Client: The target is a TNase-like domain-containing protein from Chloroflexota, possibly just one domain of it.

Target sequence: MSLFIISALLVSCNDSDLVDLNLKESLDFNQIYFVERVIDGDTIELKNGDIVRYLDIDTPETVHPSKPIECFGYQASEKNKTLVEGEQVGLQVHHTTPRDKYGRVLAYVYVYRSLGDSVLVNAELVQGGFARFNDYGNPGVLSGELEELEQKAQIESVGLWGKCN

Starting nanobody, numbered sequentially: QVQLVESGGGLVQPGGSLRLSCVDSRSIPNILEMNWYRQAPGKERELVAALLVFGRTMYADSVKGRFTISRDNAKNTVYLQMRDLKPEDTAVYYCNLKLAVRRGPDPWGQGTQVTVSS

The predicted pose of the binder on its target:
């Protein structure tokens, strides 16, 4: 599956050399990232400085100096904090477009806590009515599944679908 | 329809070893967890081992250090290597996939019997 044998071929004792080789390949599912802060309902900053924009979803806008707060925006931001703040996350970046034009990482975000307690954050937000499905014309591998979760949330009037008339 | 097929169960003496296999006939994408559960007679089904998409493994305390979960992606097969088996490990063992986005019930196998007795 992974061509990660490259790290075994290096004679270097330094972890930094191994990281550089892996950046030429597709996403390495064995890497864990630390969340520095939640920016809004669909965006986080990692301790490494990267900004992650959650793939295939769109949460209502929160506080912006020149724009009104969208309905359920604070709820989405708070839910995202509950899911990822202070956690270690795994990223599955978009298979052809790992970063957008602003340099943000486009990814599905996974949190693992304990035996049998794991979460795909993108799905939790859509399923709970905190986010809409939106692939922006550039679908990831789970876009169809996320759209189905949105349809179910709509039918059941969950979250924004019930509160934001 | 996804089908999971377990094999490798049987009768073994205490202290013995078995390796269970679970084959996914359809190469399911977007797996969140690959799990082994067991159910002893008269007891509820319990999760004993999990392999996460990041390669992390997690185990119930009762099997930690004795059981090892792994996967061969080329064969779409999940293994449970069981060592130092004890009579209390006697159960039907089931594999299960937890999908990252559920489109129906998560797939389960039909189970394979492991019996540990003298």
């Amino acid at each position: 599956m992974s061509l990660f044998i490259i790290s075994a071929l290096l004679v270097s004792c330094n972890d930094s050399d191994l990281v550089d080789l892996n950046l030429k390949e597709s996403l390495d599912f064995n890497q864990i990232y630390f969340v520095e802060r939640v920016i809004d309902g669909d965006t986080i900053e990692l301790k490494n400085g990267d900004i992650v924009r959650y793939l295939d979803i769109d949460t209502p806008e929160t506080v912006h100096p020149s724009k009104p707060i969208e309905c359920f925006g604070y709820q989405a931001s708070e839910k995202n904090k509950t899911l990822v703040e202070g956690e270690q996350v795994g990223l599955q970046v978009h298979h052809t477009t790992p970063r957008d034009k602003y340099g943000r990482v486009l990814a599905y975000v996974y949190v693992y806590r304990s035996l049998g307690d794991s979460v795909l954050v993108n799905a939790e937000l859509v399923q709970g009515g905190f986010a809409r499905f939106n692939d922006y014309g550039n679908p990831g591998v789970l876009s169809g599944e996320l759209e189905e979760l949105e349809q179910k949330a709509q039918i059941e009037s969950v979250g924004l679908w019930g509160k934001c008339n | 329809q996804v089908q999971l097929v377990e094999s490798g169960g049987g009768l073994v003496q205490p202290g013995g070893s078995l390796r269970l296999s679970c084959v996914d006939s359809r190469s399911i994408p977007n797996i969140l967890e690959m799990n082994w559960y067991r159910q002893a007679p008269g007891k509820e089904r319990e999760l004993v081992a999990a392999l996460l998409v990041f390669g992390r493994t997690m185990y119930a305390d009762s099997v930690k250090g004795r059981f090892t979960i792994s996967r061969d992606n080329a064969k779409n097969t999940v293994y449970l290597q069981m060592r130092d088996l004890k009579p209390e490990d006697t159960a039907v063992y089931y594999c299960n996939l937890k999908l990252a986005v559920r489109r129906g019930p998560d797939p389960w196998g039909q189970g394979t019997q492991v019996t540990v007795s003298s």

Consultant: All the structures and binding effects here are computed predictions, not measurements.

Client: The first step changes the binder with Arg56Met, Met58Leu and Val101Lys. Would it hold the target more firmly?

Consultant: No, it is predicted to hold far less firmly, with no reliable pose. In the parent, CDR2's Arg56 only grazes the target, Met58 rests on target Ser114 and Leu115, and CDR3's Val101 sits against target Glu145 and Leu149. Burying a charge at 101 could be costly, but the changes can't be separated.

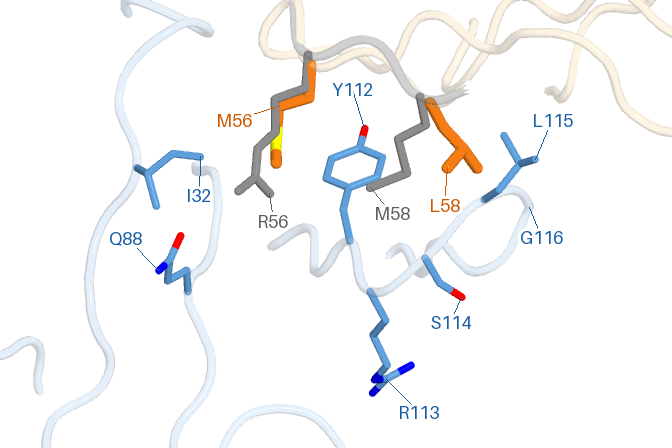
Arg56Met and Met58Leu laid onto the parent's pose near target Tyr112, Ser114 and Leu115, with old side chains gray, new ones orange and target residues blue. Each close-up shows one of several predicted models, with close polar atoms joined by dashes; the text counts only contacts that most of the models share.

Client: True or false: Arg102Ala would outperform the parent.

Consultant: False, the two are predicted to tie, so the parent stays. Neither side chain makes lasting contact from this CDR3 position.

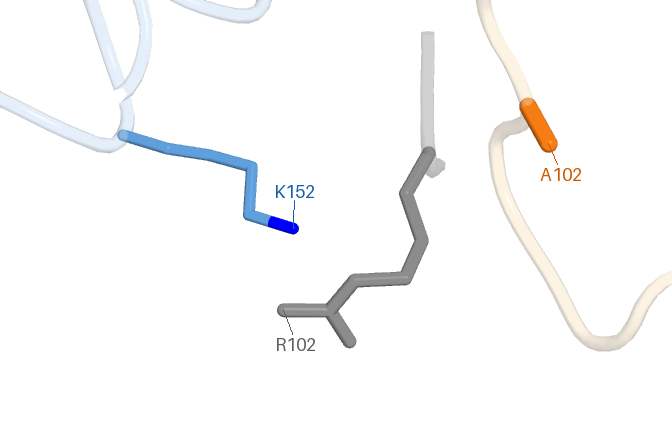
Arg102Ala near target Lys152.

Client: Do Gly55Pro, Arg103Ser and Gly104Ser tighten or loosen the complex?

Consultant: They tighten the modelled complex, and this becomes the parent. Arg103's salt bridge with target Glu145 goes, Ser103 and Pro55 merely brush target Glu148 and Phe29 respectively, and position 104 stays free. The contacts don't explain the gain.

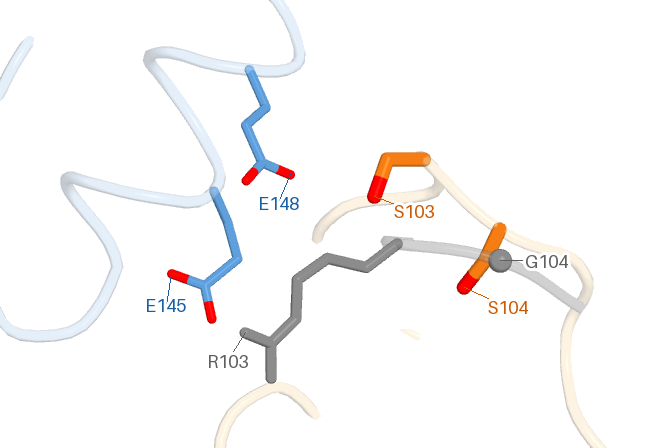
Arg103Ser and Gly104Ser near target Glu145 and Glu148.

Client: With Leu32Pro, Val53Phe and Ser103Ala, would the grip be firmer?

Consultant: No, the predicted grip is weaker. CDR1's Leu32 lies against target Tyr110, Ser118 and Val119, whereas proline only skims Tyr110. Residue 53 moves from target Phe29 to Gln92 and Tyr110, and Ala103 makes little contact. The pose shifts, perhaps because a hydrophobic anchor is lost.

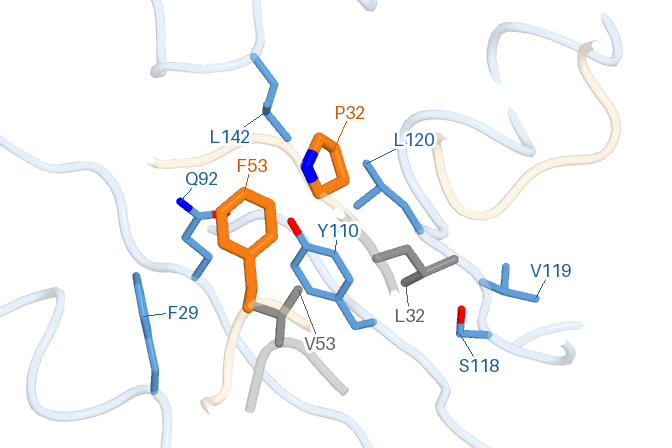
Val53Phe and Leu32Pro near target Phe29, Gln92, Tyr110 and Ser118.

Client: True or false: Arg56Phe would beat the parent.

Consultant: True, it is predicted to bind better, and we keep it. Arginine's hydrogen bond to target Gln88 gives way to a ring lying against target Ile32 and Tyr112, a greasy patch that probably prefers a nonpolar partner. Binder Asn30 and Val101 also gain contacts with target Leu142 and Leu146, respectively.

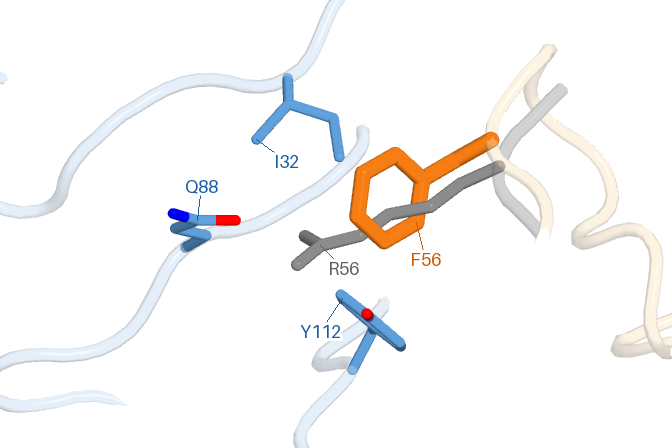
Arg56Phe near target Ile32, Gln88 and Tyr112.

Client: What do Glu33Ser, Phe54Gln and Ser103Tyr do to the complex?

Consultant: They leave its modelled strength about the same, and the parent stays. Binder Glu33 and Lys98 both lose hydrogen bonds to target Ser118, and residue 54 leaves target Phe29, Gly90 and Tyr110. Tyr103 meets target Glu145, replacing serine's backbone hydrogen bond with target Lys152. The tie is hard to explain from these contacts.

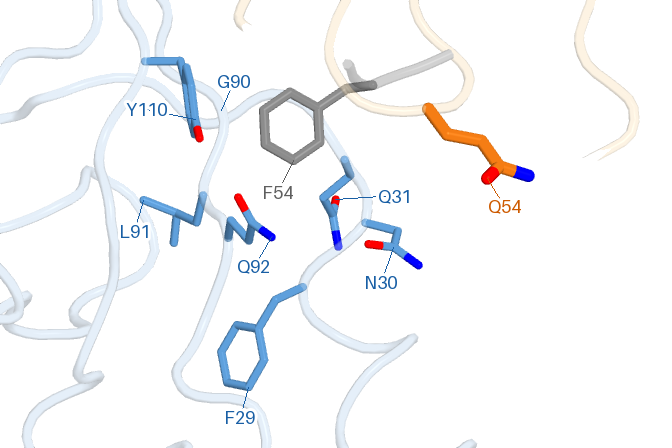
Phe54Gln near target Phe29, Asn30, Gly90 and Tyr110.

Client: Would Leu32Val, Phe54Leu and Lys98Asn give a firmer hold?

Consultant: No, the predicted hold is far weaker, and no dependable pose emerges. In the parent, Leu32 and Phe54 both touch target Tyr110, while Lys98 hydrogen-bonds to the backbone of target Ser118. Shorter side chains may fall short of these partners, though no single change can be blamed.

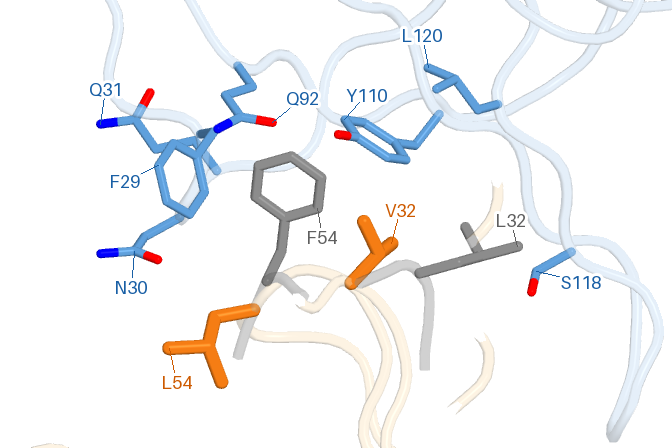
Phe54Leu and Leu32Val near target Phe29, Tyr110 and Ser118.

Client: True or false: Asn30Ser, Phe56Asp and Tyr59Phe would improve on the parent.

Consultant: False, the prediction is far worse. Ser30 keeps its contact with target Leu142, and residue 59 loses only a faint one. Asp56, however, abandons target Ile32 and Tyr112, plausibly because a carboxylate suits that patch poorly. The pose moves, taking binder Leu52 off target Tyr112 and Val53 off target Tyr110.

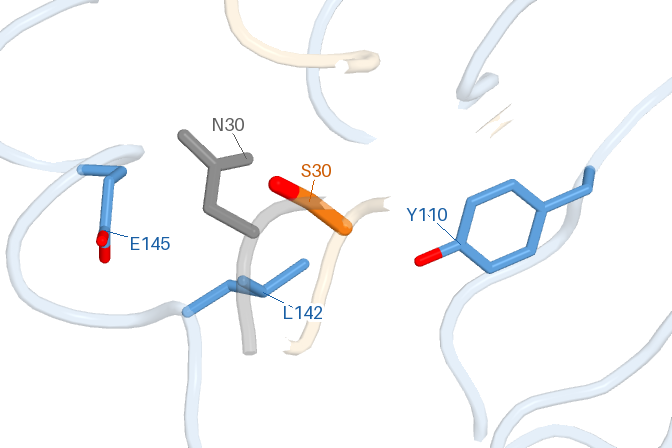
Asn30Ser near target Tyr110, Leu142 and Glu145.

Client: Is the complex tighter or looser with Pro29Ser, Phe54Leu, Pro55Glu and Ser103Asn?

Consultant: Tighter in the model, making this the new parent. Asn103 retains the backbone hydrogen bond with target Lys152, adds bonds to Glu148 and the Glu145 backbone, and nestles against Leu149. An amide can both donate and accept hydrogen bonds, which suits this polar helix face. Leu54 settles on target Gly90, Leu91 and Tyr112, while Ser29 and Glu55 make less contact than the prolines. The credit belongs to the four as a set.

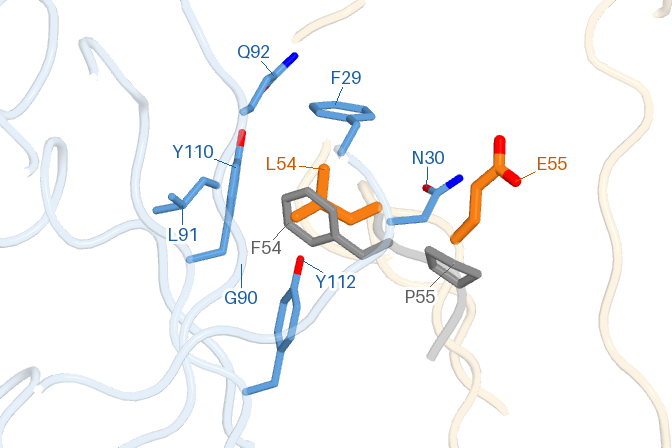
Phe54Leu and Pro55Glu near target Phe29, Gly90, Leu91 and Tyr112.

Client: Had the binder carried Lys98Leu, would it hold more firmly?

Consultant: No, far less firmly, the prediction says. Leucine cannot replace lysine's hydrogen bond to the target's Ser118 backbone. The pose shifts, and binder Val101 and Asn103 lose helix contacts, suggesting that lysine helps position CDR3.

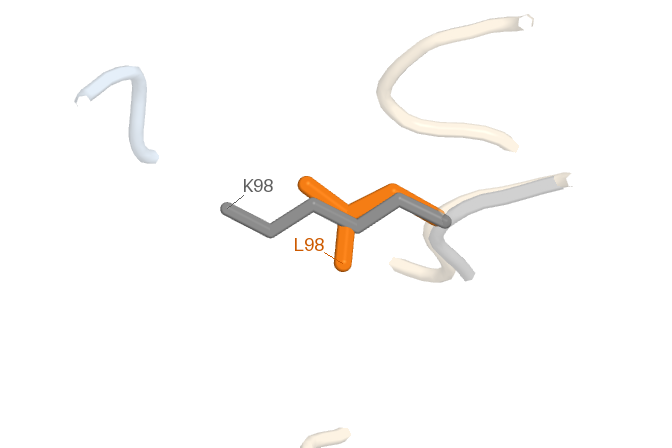
Lys98Leu, with the old binder laid onto the new pose.

Client: True or false: Met58Val would outdo the parent.

Consultant: False, it is predicted to fall far behind. Methionine spans target Ser114 and Leu115, but valine reaches only Leu115. This loop may need a long, flexible partner, although the visible loss is modest for so large a drop.

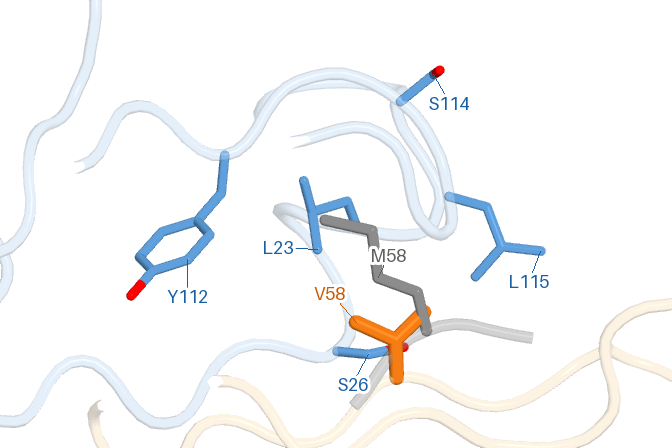
Met58Val near target Ser114 and Leu115.

Client: Does Asn103Tyr tighten or loosen the complex?

Consultant: It loosens the modelled complex. The ring rests on target Glu145 but makes none of asparagine's hydrogen bonds, which probably accounts for the loss.

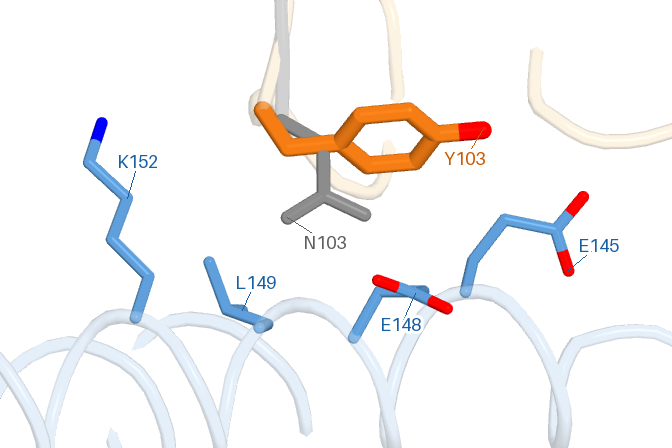
Asn103Tyr near target Glu145, Glu148, Leu149 and Lys152.

Client: Would Leu54Phe, Phe56Tyr, Val101Ile and Asn103Arg strengthen the hold?

Consultant: No, the predicted hold is far weaker. Phe54 swaps target Tyr112 for Phe29, Tyr56 adds a hydrogen bond to target Gln88, and Ile101 reaches target Leu120, Ala123 and Leu142 but leaves Leu146. Arg103 trades asparagine's network for a salt bridge with target Glu145. Added contacts need not mean a better fit.

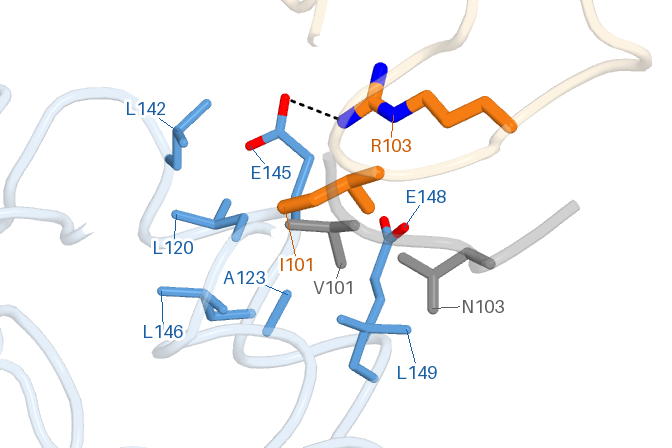
Val101Ile and Asn103Arg near target Leu120, Glu145, Leu146 and Leu149.

Client: True or false: Asn30Tyr, Leu32Tyr, Leu54Met and Asn103Ser would surpass the parent.

Consultant: False, they are predicted to do far worse. Tyr30 leaves target Glu145, Tyr32 and Ser103 have no stable partners, and Met54 slides toward target Gln92 and Tyr110. Binder Lys98 also loses its hydrogen bond as the pose changes. The tyrosines may be too bulky for CDR1's place on the target.

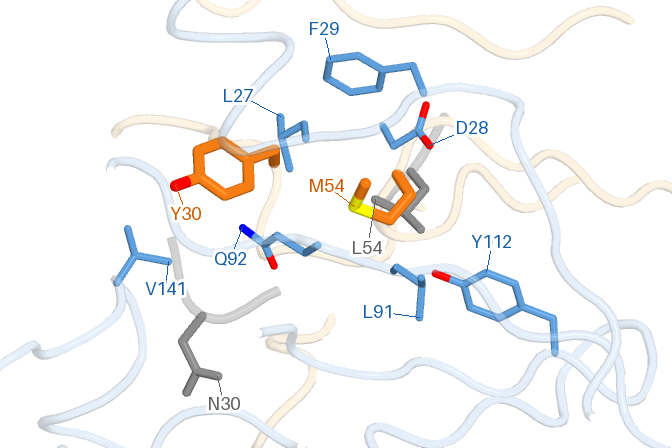
Leu54Met and Asn30Tyr near target Phe29, Leu91, Gln92 and Tyr112.

Client: Does Asn103Arg alone tighten or loosen the complex?

Consultant: It greatly loosens the modelled complex. Arginine touches target Glu145 and forms a salt bridge with Glu148, but asparagine's other bonds and its contact with target Leu149 vanish. A charge pair seems a poor substitute for that close fit.

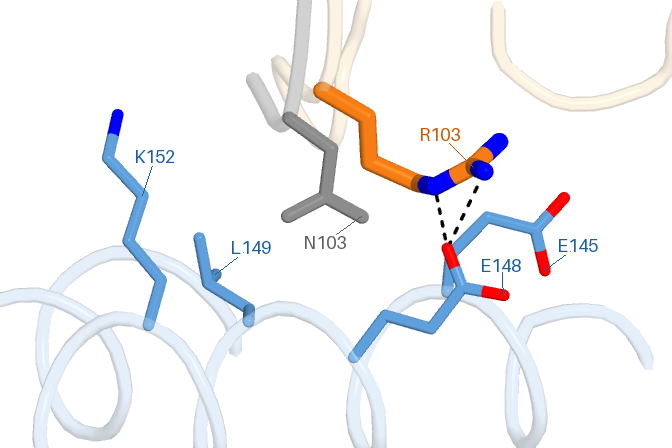
Asn103Arg near target Glu145, Glu148, Leu149 and Lys152.

Client: Which design comes out best?

Consultant: The parent from the ninth step, which has a confidently modelled interface and is predicted to bind far better than the start. It carries Pro29Ser, Phe54Leu, Gly55Glu, Arg56Phe, Arg103Asn and Gly104Ser.

Final sequence: QVQLVESGGGLVQPGGSLRLSCVDSRSISNILEMNWYRQAPGKERELVAALLVLEFTMYADSVKGRFTISRDNAKNTVYLQMRDLKPEDTAVYYCNLKLAVRNSPDPWGQGTQVTVSS

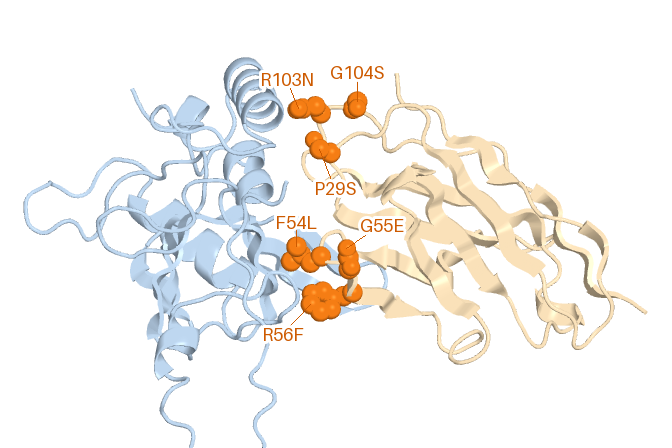
The final complex, with the target pale blue, the binder pale orange and side chains that differ from the start as orange spheres.

Client: So what does this target want from a binder?

Consultant: The predictions favor nonpolar side chains over the target's strands around Tyr110 and Tyr112, supplied by binder Leu32, Leu52, Val53, Leu54 and Phe56. They also favor a long methionine at 58 against target Ser114 and Leu115, and a lysine at 98 to bond with the target's Ser118 backbone. On the target's helix from Glu145 to Lys152, the best design places a compact valine at 101 and a hydrogen-bonding asparagine at 103.

Single changes give the clearest evidence: phenylalanine beats arginine at 56, alanine is tolerated at 102, and the ones to avoid are leucine at 98, valine at 58, and tyrosine or arginine in place of Asn103. Replacing Leu32, or putting aspartate at 56 or lysine at 101, also looks risky, but those appear only in combination.